Side-chain recognition between a minibinder and an antibiotic biosynthesis monooxygenase

The target is an antibiotic biosynthesis monooxygenase from Micrococcales.

Target sequence: MSVTAIATLTFKPECLEEAQEAVGRTLKFTRTFDGCLGVDVLIDRVDETRWLLVESWESAEHNAAYLSYRSSQGVKSELAPFLAGPPSVAKYDLSHV

Starting binder, 94 residues: SEEEEILKKLMALAARFENAESLEEAIEAAEEFYDLAEEAFKAGKVDSSIEVRSMLTSQARFLASELEENPSASPEVREKIENFLEKYEEFKKQ

A model of the two together, with the target as the first chain:
Amino acid sequence: MSVTAIATLTFKPECLEEAQEAVGRTLKFTRTFDGCLGVDVLIDRVDETRWLLVESWESAEHNAAYLSYRSSQGVKSELAPFLAGPPSVAKYDLSHV
Amino acid sequence: SEEEEILKKLMALAARFENAESLEEAIEAAEEFYDLAEEAFKAGKVDSSIEVRSMLTSQARFLASELEENPSASPEVREKIENFLEKYEEFKKQ
């Protein structure tokens, strides 16, 4: 059963250019991670520091393996220095309505 | 537990792979990852977890993509990657 994970990231405004580059490098690996069907990057039209990463996964298990890997990085992640606060992740089932 | 310690080592190797500053460093980390994972599976020290298989698959996909996008890699590095991908394909059949 496929799953959509939406990560909400808030970046420090002074770090946006560096954050954009770091997200690009991070997503290159994410998009090749087993079970990743794709990632869309959405940037809030009013507040450019607020980003959504809309990730499509083959299954909840594939997404969980990816999250376990990212959790193991912790503060060593390339994005951590640029975040204004902890990211949040919510999971959704795809509806055909 | 012994499984938890092996998984921590494997995740650290996957992080070295992702954060490598060169393709040479990346393939070296992937080779170490493969050797540790294969040994652990054969010894029964980890069960067949999706986490380990997913990380190995991810490394293989990334390396294959890099060969297509970065044709300037040295012949030695390209050969190591091709050998790794061949080993990975055999692993998948298990």

Every structure and binding outcome described here comes from computational prediction rather than measurement.

The first mutant changes L to M at position 7, in helix 1 of the starting binder, which serves as the template. L7 makes no steady contact with the target. Once this edit is introduced, the predicted interaction remains about the same. M7 makes no steady contact either, so this exchange of similar hydrophobic residues probably goes unnoticed by the target. The template is unchanged.

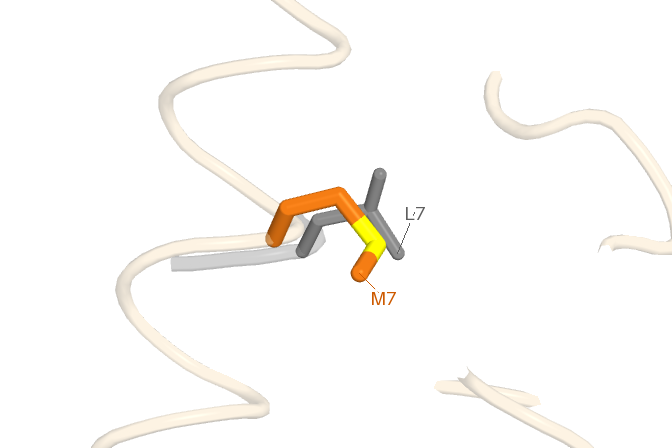
L to M at position 7, with the old side chain gray and the new one orange; target residues, blue in the close-ups, are too distant to be drawn here. These views use one predicted model apiece and draw its polar contacts as dashes; the text goes by what most predictions agree on, which may be fewer bonds.

The next mutant combines A to D at position 14 with M to Q at position 55. A14, in helix 1, rests against target Y69 and hydrogen-bonds to it through the backbone, while M55, in helix 3, lies against target F33. As a variant of the template, this is predicted to be a far weaker binder and is set aside. It has no reliable bound arrangement. Both edits put polar groups beside aromatic rings, where shedding water may be costly, but their effects cannot be separated.

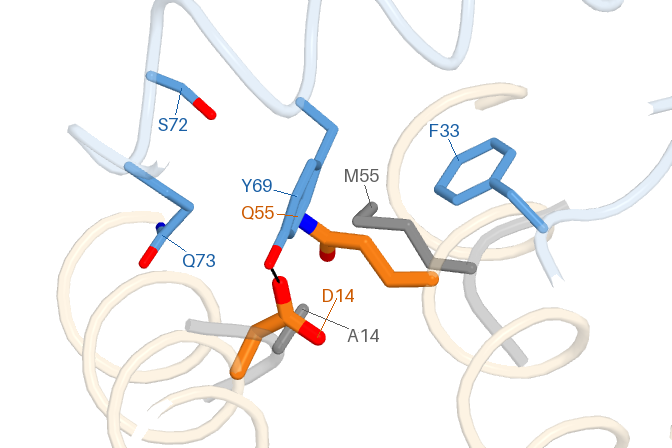
A to D at position 14 and M to Q at position 55, with target F33, Y69, S72 and Q73.

Another mutant changes E to R at position 66, where the helix 3 glutamate forms a salt bridge with target K28. Assessed against the target, it shows a large loss in predicted affinity and is dropped. The model cannot place it with confidence. Charge reversal is the likely cause, since two positive groups would replace an attractive pair.

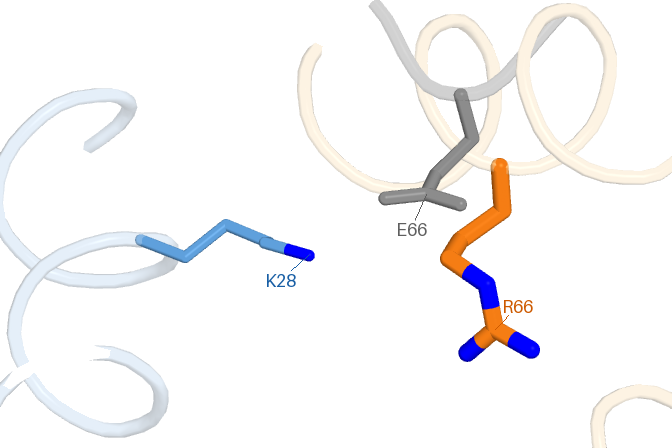
E to R at position 66, with target K28.

Two neighbors in helix 1 change together: A to W at position 14 and A to Y at position 15. A14 sits against target Y69, and A15 only grazes target Y69 and Q73. The predicted verdict on binding is much worse, and neither edit is kept. No dependable complex emerges. Two large rings may be more than this space can hold, although either alone could be responsible.

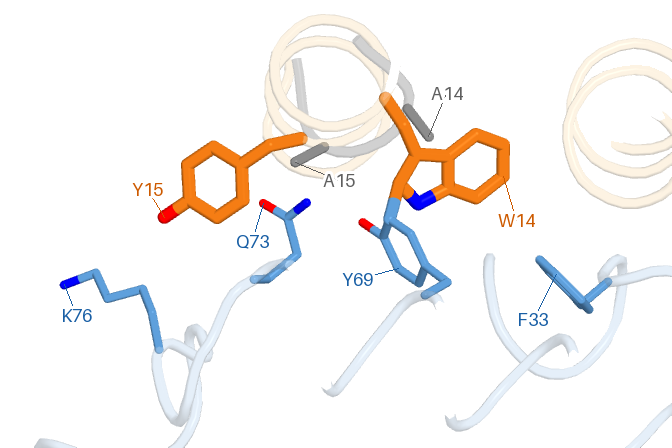
A to W at position 14 and A to Y at position 15, with target F33, Y69, Q73 and K76.

The next mutant carries E to L at position 18 and E to L at position 51. E18, in helix 1, lies against target F29 and Y69, hydrogen-bonds to Y69 and Q73, and forms a salt bridge with R70. E51, in helix 3, touches target A65. This mutant is expected to bind far worse, so the template stands.

L18 touches target F29, Y69, R70 and V75 but cannot make the polar bonds of glutamate, while L51 still meets A65. Binder N19 gains contacts with target G74, V75 and K76, and binder M55 leaves target F33. The lost polar bonds at position 18 are a plausible cause, though this pair alone cannot establish that.

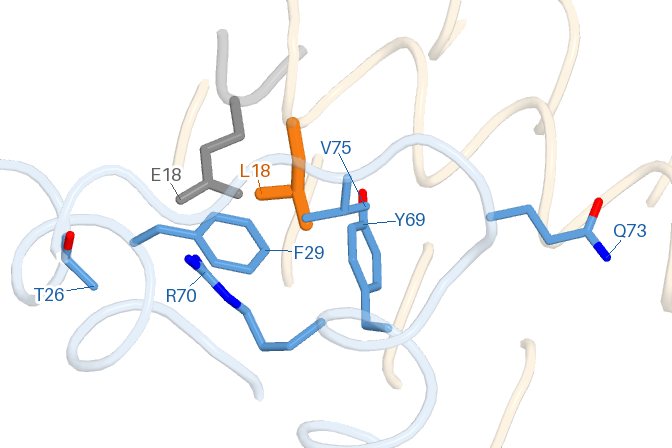
E to L at position 18, with target F29, Y69, R70, Q73 and V75.

Next comes R to F at position 61, in helix 3. The arginine lies along target T32 and forms a salt bridge with target D34. Against the target, this edit makes for a much poorer predicted binder, and it is discarded. Its placement is uncertain. A rigid phenyl ring has neither charge nor hydrogen-bond donors, which probably suits this polar edge of the site badly.

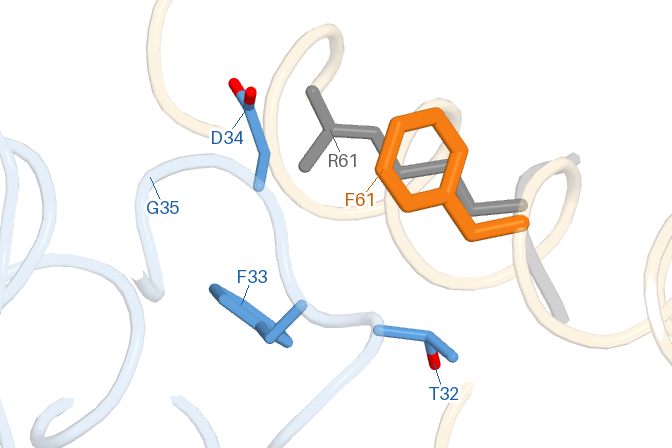
R to F at position 61, overlaid on the template's pose, with target T32, F33, D34 and G35.

A further mutant pairs A to S at position 12 with E to L at position 51. A12, in helix 1, has no steady target contact, and E51 touches target A65. Once these edits are introduced, the predicted interaction strengthens, and this mutant becomes the template.

S12 stays clear of the target, while L51 lies against both A65 and S68. Binder M55 gains target Y69 and binder F62 gains target T32, although binder M11 loses target S68. Leucine plausibly suits the methyl group of A65 better than a charged residue does, but a contribution from S12 cannot be excluded. Since L51 is tolerated here, the earlier loss with L18 and L51 points toward position 18.

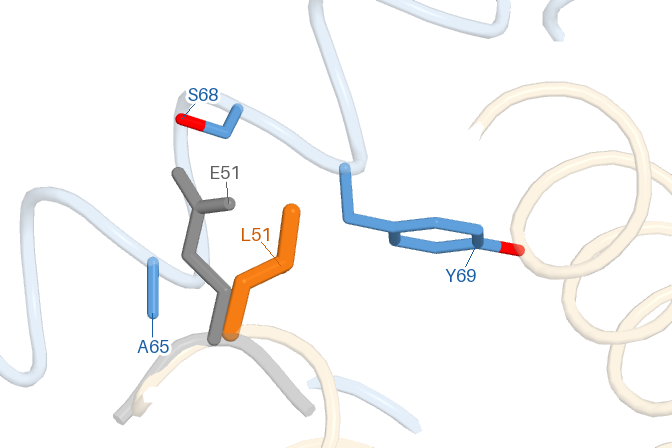
E to L at position 51, with target A65, S68 and Y69.

The next mutant has F to Y at position 17 and E to D at position 66. F17, in helix 1, rests on target F29, and E66 pairs with target K28. Relative to the template, it is predicted to be a far weaker binder, and both edits are left behind. No trustworthy pose is found. The shorter aspartate may struggle to reach K28, or the added hydroxyl may sit poorly near F29. Even conservative edits can be costly in combination.

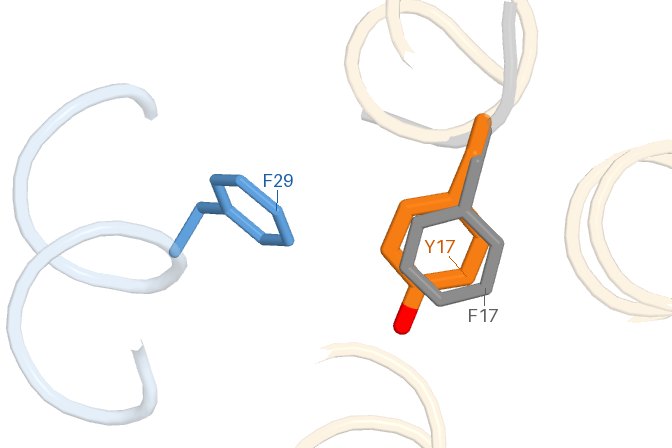
F to Y at position 17, overlaid on the template's pose, with target F29.

Two arginines enter together, through E to R at position 18 and F to R at position 62. E18 holds its polar bonds to target Y69, R70 and Q73, while F62, in helix 3, lies against target K28, F29 and T32. The computed result is a large loss in affinity, and the template is retained. The binding geometry is unresolved. R18 would face target R70 and R62 would sit beside target K28, so either could introduce repulsion.

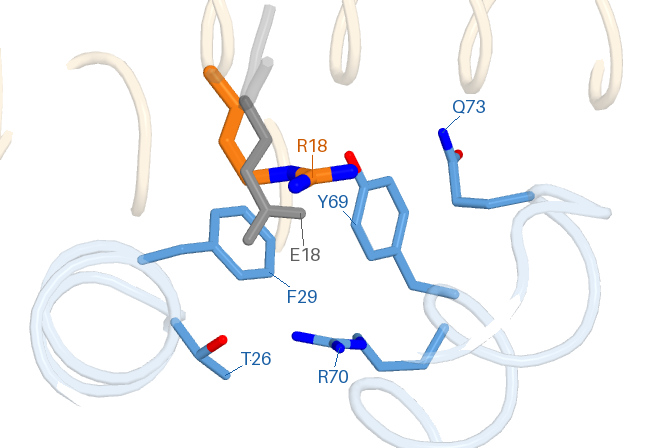
E to R at position 18, with target F29, Y69, R70 and Q73.

Another mutant combines S to Y at position 58 with F to R at position 62. S58, in helix 3, touches target F33 and hydrogen-bonds to the backbone of D34, while F62 covers target K28, F29 and T32. Predicted binding is much worse, and this pair is also dropped. The model settles on no convincing complex. Tyrosine may crowd a space that fits serine. R62 is common to this loss and the previous one, which makes it suspect without isolating it.

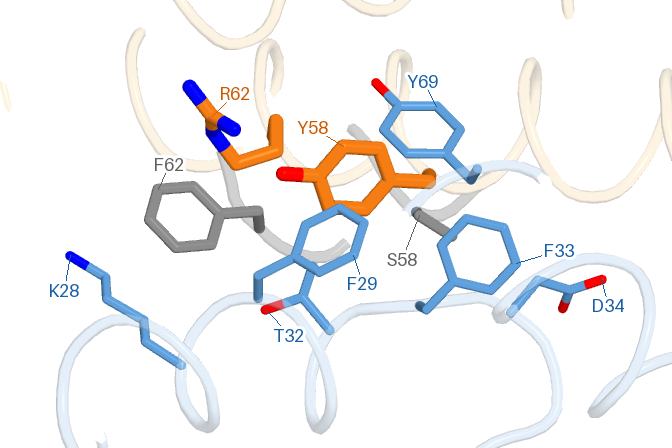
S to Y at position 58 and F to R at position 62, with target K28, F29, T32, F33 and D34.

The next edit is A to G at position 15, where the alanine brushes target Y69. This mutant is expected to bind about as well as the template, which stays in place. G15 only skims target Y69 and Q73. Binder M11 gains a backbone hydrogen bond to Q73 as binder E18 loses its own bond to that residue, and binder R61 gains contact with target T32, including a bond to its backbone. The methyl group at position 15 appears to contribute little.

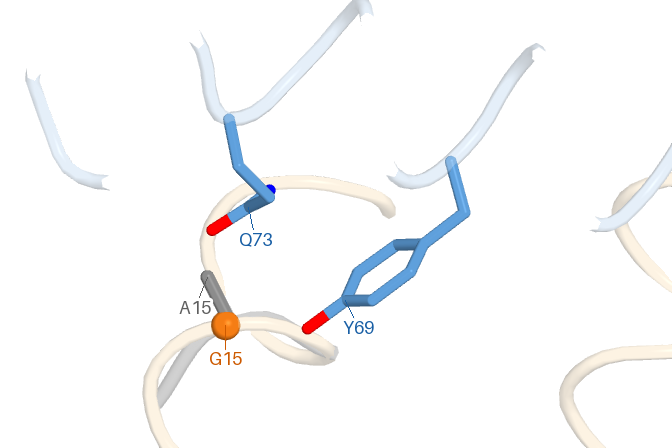
A to G at position 15, with target Y69 and Q73.

The following mutant changes A to L at position 14, where the alanine touches target Y69 and bonds to it through the backbone. Against the target, this edit makes for a better predicted binder, and it joins S12 and L51 in the template.

L14 reaches both F29 and Y69 of the target. The backbone hydrogen bond is no longer seen, and binder M55 loses contact with target F33 and Y69. Leucine probably fills hydrophobic space between the aromatic rings that alanine leaves open. Aspartate and tryptophan, each tried with a second edit, fare much worse here, consistent with a preference for a medium-sized nonpolar side chain.

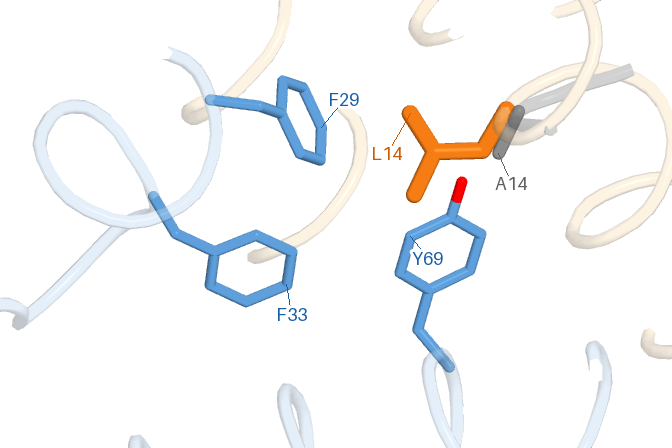
A to L at position 14, with target F29, F33 and Y69.

The next mutant joins F to Y at position 17 with R to H at position 61. F17 rests on target F29. In the current template, R61 lies along target T32 and hydrogen-bonds to the backbone of T32 and F33. Once these edits are introduced, the predicted interaction weakens, and they are not kept.

Y17 still meets F29, but H61 scarcely reaches T32. Binder S54 and M55 gain contact with target F33, while binder F62 loses target K28 and F29 and the salt bridge from binder E66 to K28 disappears. The shorter histidine may let helix 3 shift, although Y17, now present in two weaker mutants, may share the responsibility.

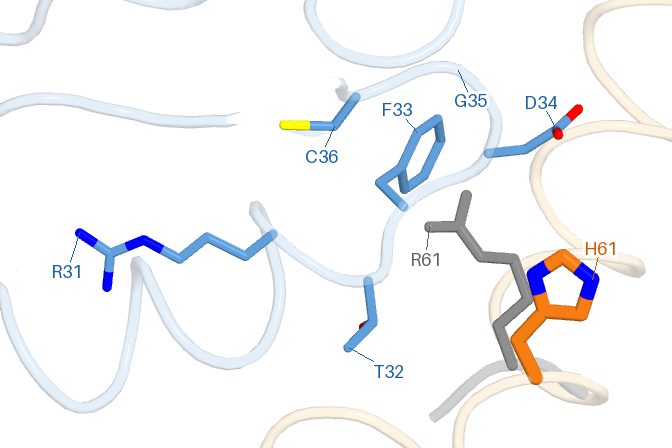
R to H at position 61, with target R31, T32, F33 and D34.

Another mutant changes R to K at position 61, replacing the same arginine that bonds to the backbone of target T32 and F33. It is predicted to be about as effective a binder as the template, which remains unchanged. K61 keeps the contact with T32 but lacks those hydrogen bonds, so they appear dispensable. Taken with the phenylalanine and histidine mutants, this suggests that a long, flexible, positive side chain is what matters near the acidic target D34.

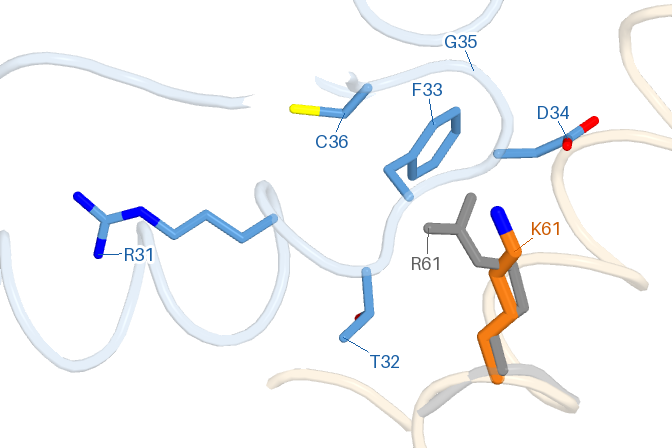
R to K at position 61, with target R31, T32, F33 and D34.

Next is E to Q at position 18. The glutamate touches target F29 and Y69, hydrogen-bonds to Y69 and Q73, and pairs with R70. Assessed against the target, the mutant shows a large loss in predicted affinity, and E18 stays.

Q18 preserves the packing and the hydrogen bonds, and binder A15 even gains a backbone bond to target Y69. Only the salt bridge with R70 is missing. Because glutamine is so close to glutamate in shape, the negative charge is very likely the decisive feature. The losses in the mutants carrying leucine or arginine here fit that reading.

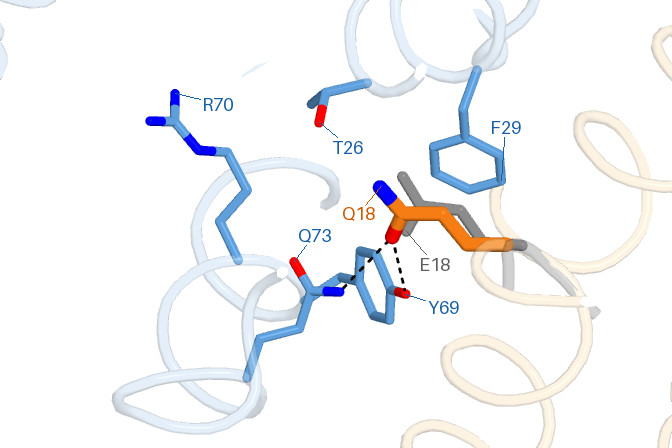
E to Q at position 18, with target F29, Y69, R70 and Q73.

A further mutant carries M to F at position 11 and S to D at position 48. M11, in helix 1, lies across target S68, Y69 and S72, while S48, in a loop, has no steady target contact. Predicted binding holds about steady, and neither edit is adopted. F11 covers the same target residues, and D48 stays out of contact. This patch seems to accept either a flexible hydrophobic chain or a ring.

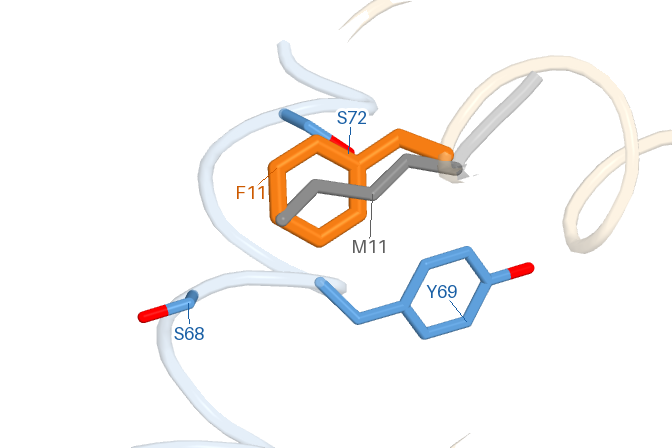
M to F at position 11, with target S68, Y69 and S72.

The next mutant combines A to G at position 15 with E to A at position 86. A15 lightly touches target Y69 and Q73, and E86, in helix 4, makes no steady contact. This mutant is expected to bind about the same, leaving the template as it is. G15 just grazes Y69, and A86 does not engage the target. Both positions probably lie outside the working part of the interface.

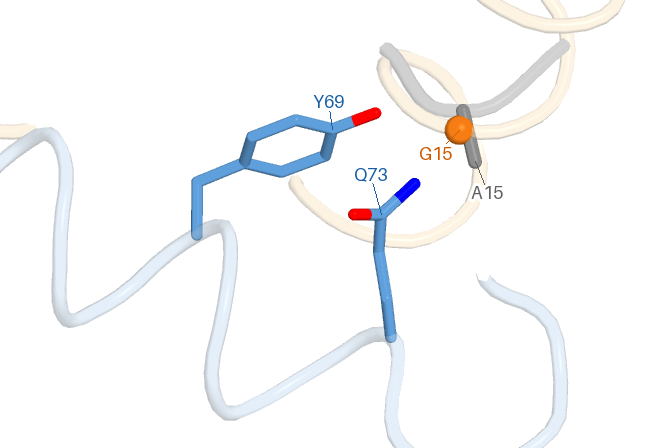
A to G at position 15, with target Y69 and Q73.

Another edit is F to L at position 62, where the ring lies against target K28, F29 and T32. It makes for an essentially unchanged predicted binder and is not carried forward. L62 retains only F29, while binder S54 gains contact with target F33. Hydrophobic contact with F29 may therefore be enough, with no need for an aromatic ring.

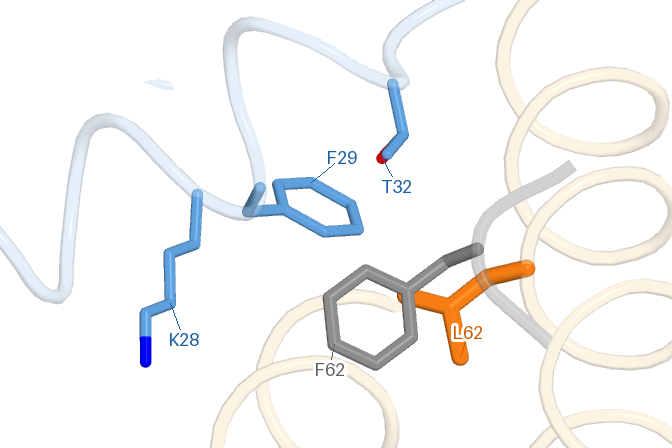
F to L at position 62, with target K28, F29 and T32.

The next mutant changes I to H at position 27, in helix 2, where the isoleucine has no steady target contact. Once this edit is introduced, the predicted interaction persists much as before, and the template is retained. H27 also stays away from the target, which probably explains the lack of effect.

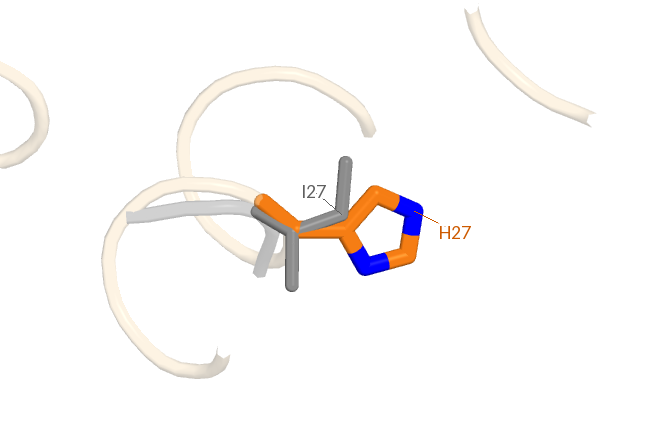
I to H at position 27, with no target residue near enough to be drawn.

The best design overall carries A to S at position 12, A to L at position 14 and E to L at position 51. It is predicted to bind far better than the starting binder, and its interface is modelled with confidence.

Final sequence: SEEEEILKKLMSLLARFENAESLEEAIEAAEEFYDLAEEAFKAGKVDSSILVRSMLTSQARFLASELEENPSASPEVREKIENFLEKYEEFKKQ

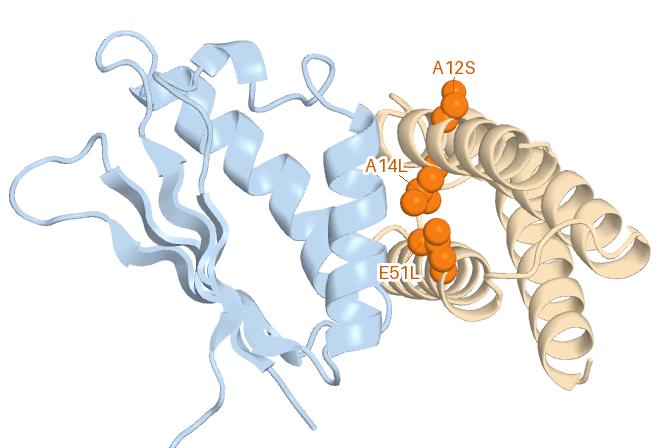
The whole final complex, with the target pale blue, the binder pale orange and the side chains that differ from the start as orange spheres.

The predictions favor a binder whose helices 1 and 3 cover the target's aromatic residues and meet the surrounding charges with opposite ones. The clearest requirement is a negative charge at binder position 18, supplied by glutamate facing target R70. Glutamate is also favored at position 66, opposite target K28, and arginine or lysine at position 61, near target T32 and D34.

For packing, the predictions favor leucine at binder position 14, against target F29 and Y69, and probably leucine at 51, against target A65. Phenylalanine at 17 and either phenylalanine or leucine at 62 also cover F29, while methionine or phenylalanine serves at 11. Serine at 58 is the safer choice beside the target's F33 and D34. Binder I50, S54 and T57 complete the interface but are untested.

The changes to avoid, according to the predictions, are removing the charge at position 18, reversing it at 66 and placing phenylalanine at 61. Paired edits also counsel caution with charged or very bulky residues at 14, large rings at 15 or 58, tyrosine at 17, glutamine at 55, histidine at 61, arginine at 62 and aspartate at 66. The edits tried at positions 7, 27, 48 and 86, away from the target, bring no predicted gain.